Fitting a minibinder to a phage related protein from Neptunomonas

This site on a phage related protein from Neptunomonas poses a mixed chemical problem. Nonpolar side chains from a helix and nearby strands lie among charged ones, so a binder must cover a greasy surface beside groups that are costly to take out of water.

Target sequence: MKNNYQWLSDMLGKPWRAYATGENVEGVEAWDCWGVVVHAFYQLHGVALDRHLDIPTKSPRSFVRVVAQEITSGHWRQISHQKHGCVVLLATATRFHHIGIWLDINGGRLLHSTEGVGVALDSSAHLSNYNLVEYWEYVG

Starting minibinder, 66 residues: QLSAVERRLIQLLEEELFDEDDPDGPRDLDDVDEAFDEFMAYAKGMSPAAKRELREIYEEARRRRQ

All structures and binding outcomes here are computed, not measured.

At the start, the binder's first helix sets Val5, Leu9 and Leu12 against the target helix, while its Arg8 and Glu16 form salt bridges. Its second helix adds Glu38, Phe39 and Tyr42. Every substitution is in the binder, and each variant is built from and compared with the best design so far, the incumbent.

How does predicted affinity change with leucine 12 to glutamine plus tyrosine 42 to phenylalanine?

Result: It falls sharply. Leu12 rests on target Val64, Val67 and Ala68, and Tyr42 on target Ala68, Gln69 and Thr72, but the variant cannot be placed reliably. A polar amide on that nonpolar patch is a plausible cause, though the lost tyrosine hydroxyl may contribute.

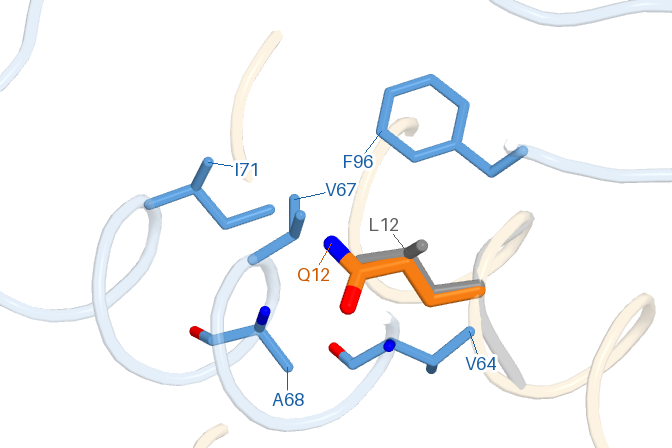
Leucine 12 (gray) to glutamine (orange), overlaid on the earlier pose, with target Val64, Val67 and Ala68 (blue). The close-ups each come from a single predicted structure, whose polar contacts are dashed; the text follows the consensus of the predictions, so the two can differ.

Does leucine 9 to isoleucine with leucine 12 to valine enhance binding?

Result: No, predicted binding is greatly reduced. Leu9 normally meets target Ala68 and Thr72, next to the Leu12 patch, and now no dependable pose emerges. Both replacements are nonpolar but branch near the backbone, suggesting that shape matters as well as greasiness.

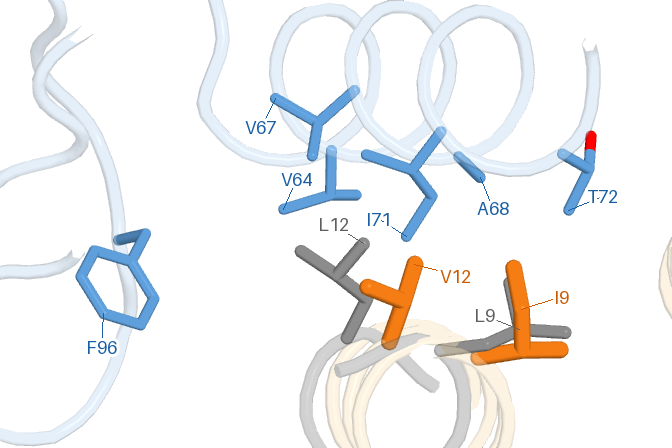
Leucine 9 to isoleucine and leucine 12 to valine, with target Val64, Ala68 and Thr72.

After leucine 9 to isoleucine and glutamate 38 to asparagine, does the binder bind more or less avidly?

Result: Far less avidly, by prediction. Its placement becomes uncertain. Neutral asparagine cannot reproduce Glu38's salt bridge to target Arg65, and isoleucine may fit target Ala68 and Thr72 poorly; either could be responsible.

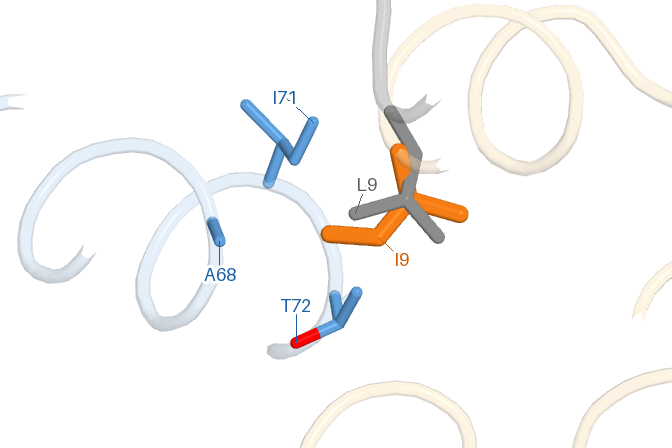
Leucine 9 to isoleucine, with target Ala68, Ile71 and Thr72.

Is the variant with glutamate 16 to proline and aspartate 22 to glutamate stronger, weaker or unchanged?

Result: Much weaker, as modelled, with no convincing pose. Glu16 pairs with target Arg61 and Arg65, whereas the binder's loop residue Asp22 has no steady contact. Proline, lacking a backbone amide hydrogen, may disturb the first helix.

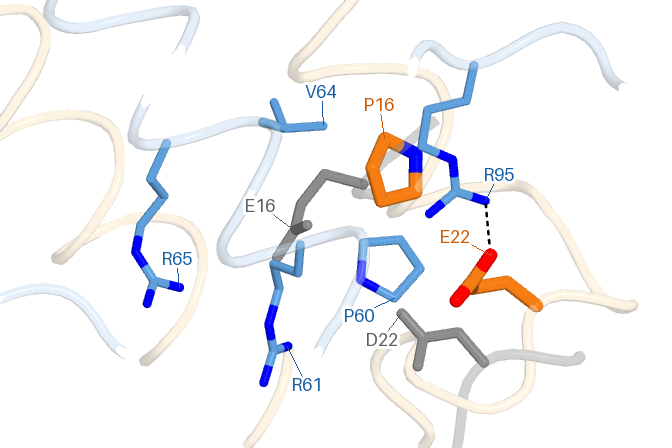
Glutamate 16 to proline and aspartate 22 to glutamate, with target Arg61 and Arg65.

What do glutamine 11 to asparagine and glutamate 15 to leucine do to predicted affinity?

Result: It holds about steady, and the incumbent stays. In the first helix, position 11 loses a glancing touch on target Leu132. Position 15 trades packing and a backbone hydrogen bond with target Arg95 for packing on target Phe96, perhaps an even exchange.

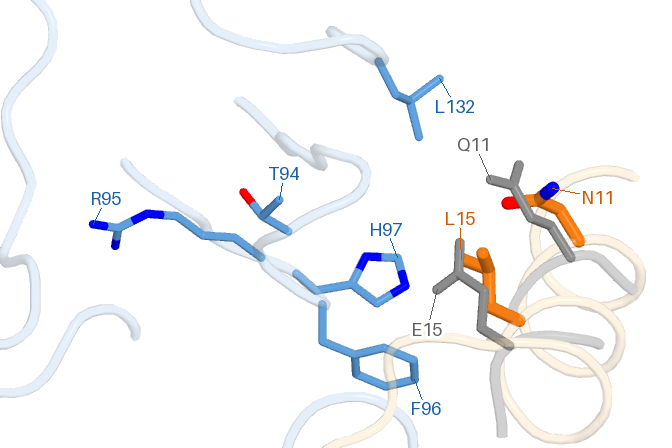
Glutamine 11 to asparagine and glutamate 15 to leucine, with target Arg95, Phe96 and Leu132.

Does arginine 8 to tyrosine enhance binding?

Result: No, computed binding drops steeply. Arg8 lies along target Ile71 and Leu89 and pairs with target Glu134, while the variant finds no reliable position. A broad, rigid ring probably cannot follow that path and satisfy the carboxylate.

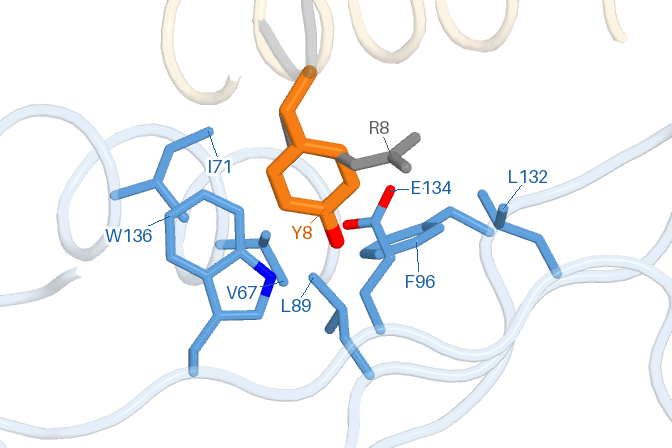
Arginine 8 to tyrosine, overlaid on the earlier pose, with target Ile71, Leu89 and Glu134.

After glutamate 16 to arginine, is binding more or less avid?

Result: Less avid, the prediction suggests. Salt bridges to target Arg61 and Arg65 give way to a positive charge near Arg65. Repulsion likely outweighs a new hydrogen bond from binder Gln11 to the backbone of target Thr94.

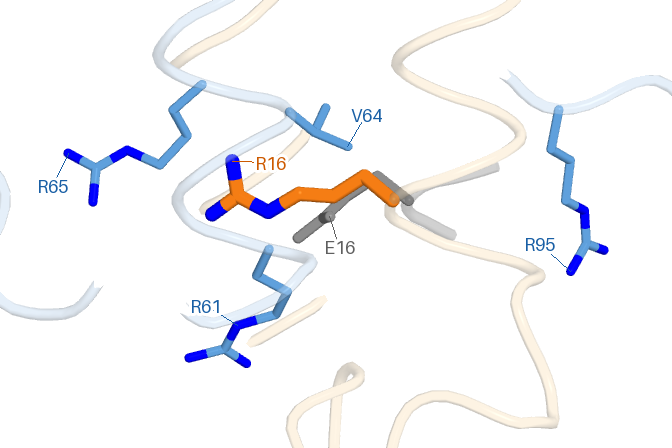
Glutamate 16 to arginine, with target Arg61 and Arg65.

Where does leucine 12 to lysine with glutamate 16 to aspartate belong: stronger, weaker or no change?

Result: Far weaker in prediction, without a trustworthy pose. Lysine would bring charge onto the nonpolar patch around target Val64, and the shorter aspartate may reach target Arg61 and Arg65 less easily. Their effects cannot be separated.

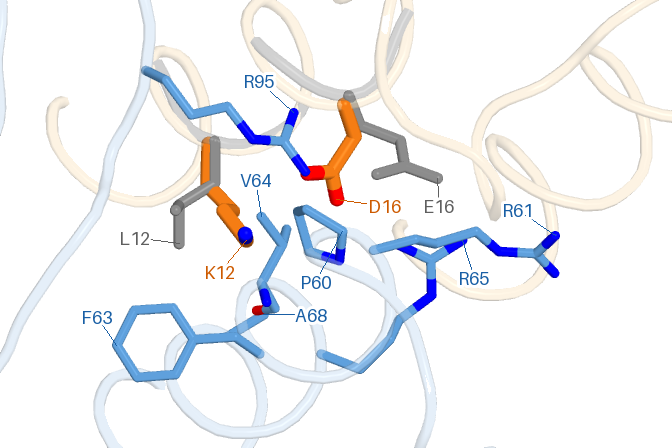
Leucine 12 to lysine and glutamate 16 to aspartate, overlaid on the earlier pose, with target Arg61, Val64 and Arg65.

How does predicted affinity respond to glutamate 16 to methionine?

Result: It rises, and this variant becomes the incumbent. Met16 gives up the salt bridges but lies against target Arg61, Val64 and Arg65, while binder Arg8 gains contact with target Trp136. Arginines have hydrocarbon stems, and covering these and the valine apparently repays the lost charge pairing.

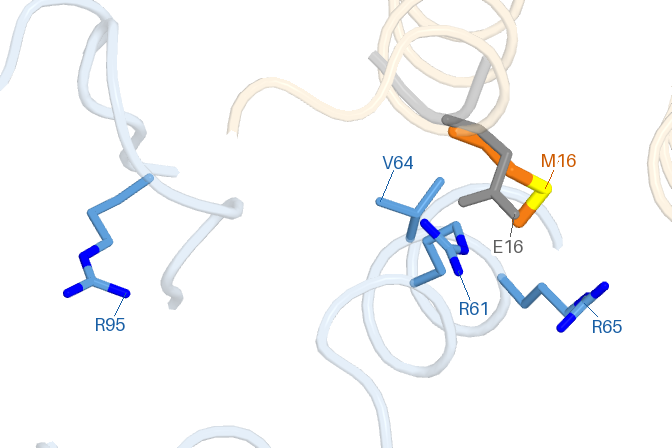
Glutamate 16 to methionine, with target Arg61, Val64 and Arg65.

Does valine 5 to isoleucine with aspartate 19 to asparagine improve binding?

Result: No, modelled binding is much reduced. Val5 touches target Ile71, Thr72 and Trp136, but Ile5 keeps only Trp136. In the loop, Asn19 meets target Arg95, where the incumbent's Asp19 has no stable contact. Binder Met16 and Glu38 lose their packing on target Arg65, so extra bulk at position 5 may shift the binder.

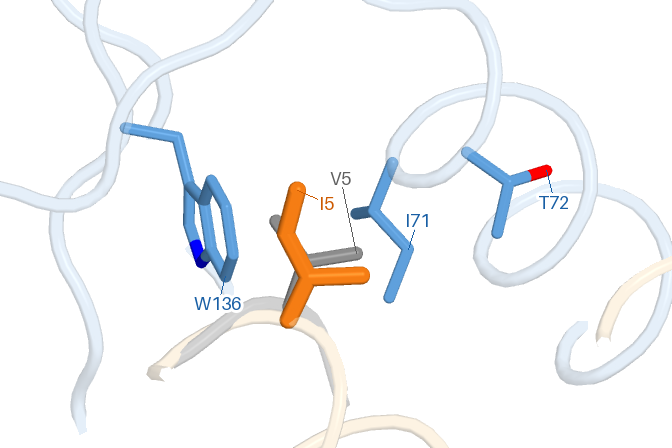
Valine 5 to isoleucine, with target Ile71, Thr72 and Trp136.

With arginine 27 to valine and glutamate 38 to isoleucine, is the target held more or less avidly?

Result: Less avidly, as computed. The loop substitution removes a like charge beside target Arg61 while keeping contact, but Ile38 only grazes target Arg65. Losing Glu38's salt bridge and packing there seems the likelier cost.

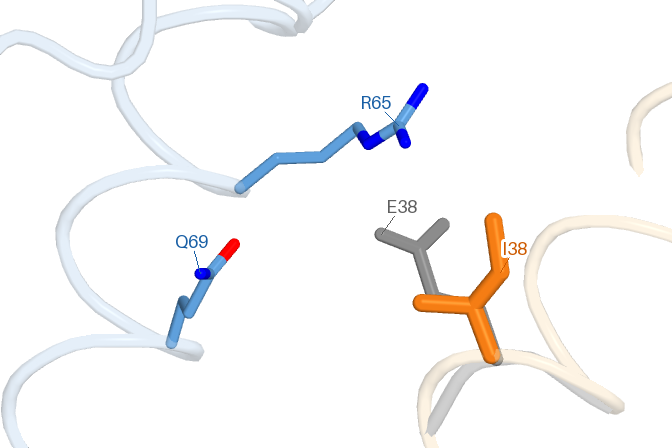
Glutamate 38 to isoleucine, with target Arg65 and Gln69.

Do glutamate 15 to glutamine and aspartate 24 to glutamate give a stronger binder, a weaker one or no change?

Result: A stronger predicted binder, and both substitutions carry forward. Position 15 exchanges the incumbent's hydrogen bond to target His97 for packing on target Arg95 and Phe96 and a hydrogen bond to the Phe96 backbone. Loop position 24, previously without a steady partner, hydrogen-bonds to target Ser59. The amide's ability to donate hydrogen bonds and the loop residue's longer reach may both help.

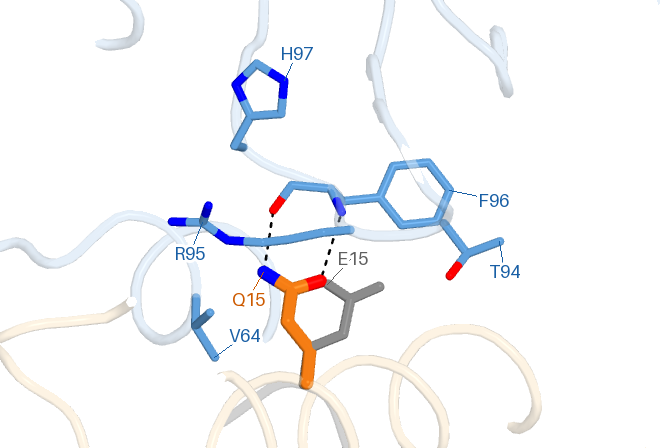
Glutamate 15 to glutamine, with target Arg95, Phe96 and His97.

What happens to predicted affinity with glutamate 34 to valine?

Result: It falls steeply. Glu34, in the second helix, merely brushes target Lys58, and Val34 makes no lasting contact, which hardly explains the drop. Valine may unsettle that helix, since binder Glu38 and Tyr42 also lose contacts.

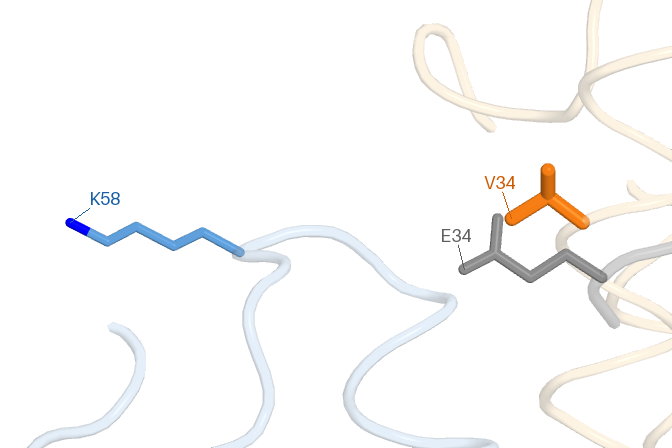
Glutamate 34 to valine, with target Lys58.

Does arginine 8 to valine with glutamate 24 to arginine enhance binding?

Result: No, binding is predicted to be far weaker. Val8 retains target Ile71 and Trp136 but loses Leu89, Phe96 and the Glu134 salt bridge. Position 24 swaps its hydrogen bond to target Ser59 for contact with target Pro60. Leaving Glu134 unpartnered could hurt, as could adding positive charge near target Arg61.

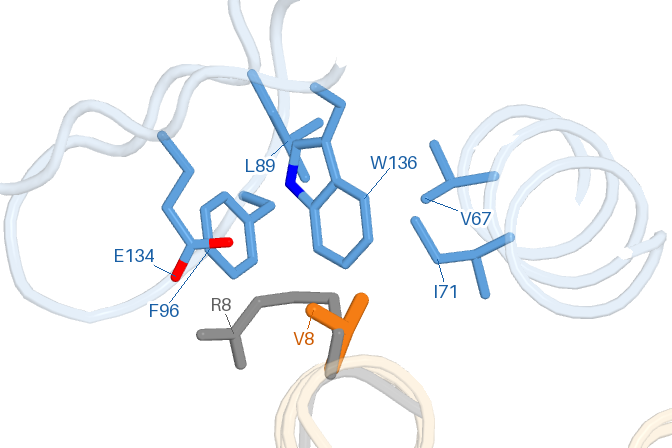
Arginine 8 to valine, with target Ile71, Glu134 and Trp136.

After arginine 8 to threonine and arginine 27 to leucine, is binding more or less avid?

Result: More avid, by prediction, making this the incumbent. Thr8 touches target Ile71 and Trp136 as valine does, but also replaces arginine's salt bridge to target Glu134 with a hydrogen bond. Leu27 removes a like charge near target Lys58 and rests on target Arg61, which now pairs with binder Asp22. Either substitution may supply the gain.

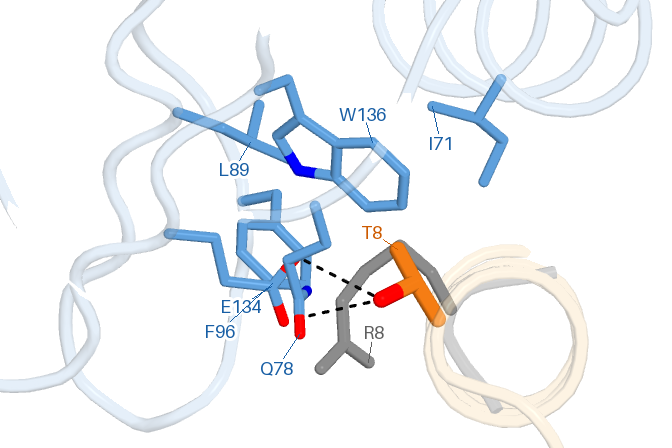
Arginine 8 to threonine, with target Ile71, Glu134 and Trp136.

Does phenylalanine 39 to tyrosine count as stronger, weaker or no change?

Result: Weaker, as modelled. Either ring reaches from the second helix to target Ala68, but binder Val5 loses contact with target Thr72. The added hydroxyl may nudge the helices, though the contacts leave the cause unclear.

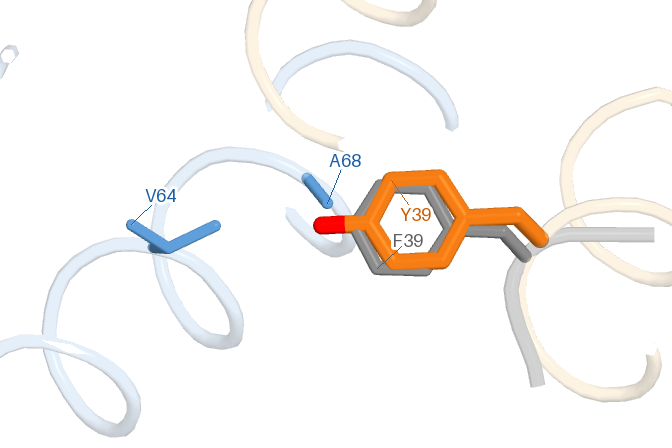
Phenylalanine 39 to tyrosine, with target Val64 and Ala68.

How does tyrosine 42 to methionine affect predicted affinity?

Result: It stays about level, so tyrosine remains. Methionine covers target Ala68, Gln69 and Thr72 just as tyrosine does, without the hydrogen bond to Gln69. Packing therefore seems to be this position's main contribution.

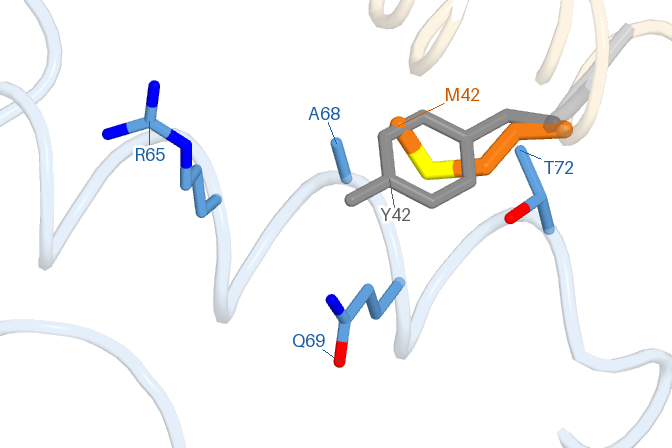
Tyrosine 42 to methionine, with target Ala68, Gln69 and Thr72.

Does glutamine 11 to valine enhance binding?

Result: No, predicted binding is essentially unaltered, and glutamine stays. Both side chains lean on target Phe96, suggesting that this contact needs no polar group.

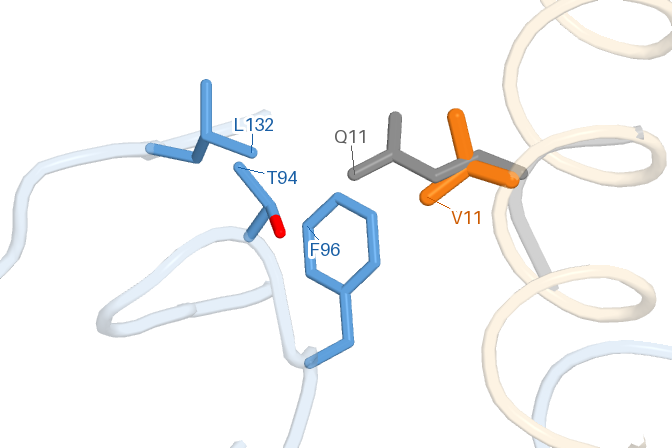
Glutamine 11 to valine, with target Thr94, Phe96 and Leu132.

The best design overall carries Thr8, Gln15, Met16, Glu24 and Leu27. Its interface is modelled with confidence, and its predicted binding is far better than the starting design's.

Final sequence: QLSAVERTLIQLLEQMLFDEDDPEGPLDLDDVDEAFDEFMAYAKGMSPAAKRELREIYEEARRRRQ

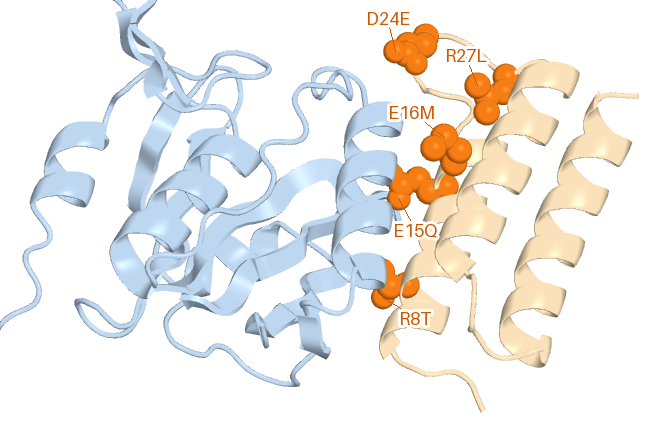
The final complex, with the target pale blue, the binder pale orange and substituted side chains as orange spheres.

The predictions favor a closely fitted nonpolar core: binder Val5, Leu9 and Leu12 along the target helix from Val64 to Thr72, supported by binder Phe39 and a large side chain, tyrosine or methionine, at 42. Beside it, they prefer methionine at 16 across target Val64 and the neighboring arginines, with glutamate retained at 38 for target Arg65 and, for less clear reasons, at 34.

At the edges, where gains come from paired substitutions, they favor side chains that both pack and hydrogen-bond: Thr8 toward target Glu134 and Gln15 toward target Phe96. In the final binder loop, acidic Asp22 and Glu24 and nonpolar Leu27 gather around target Arg61. Position 11 appears tolerant. The predictions argue against arginine at 16, tyrosine at 8 or 39 and valine at 34, and, less directly, against proline at 16 and polar or reshaped side chains at 5, 9 and 12.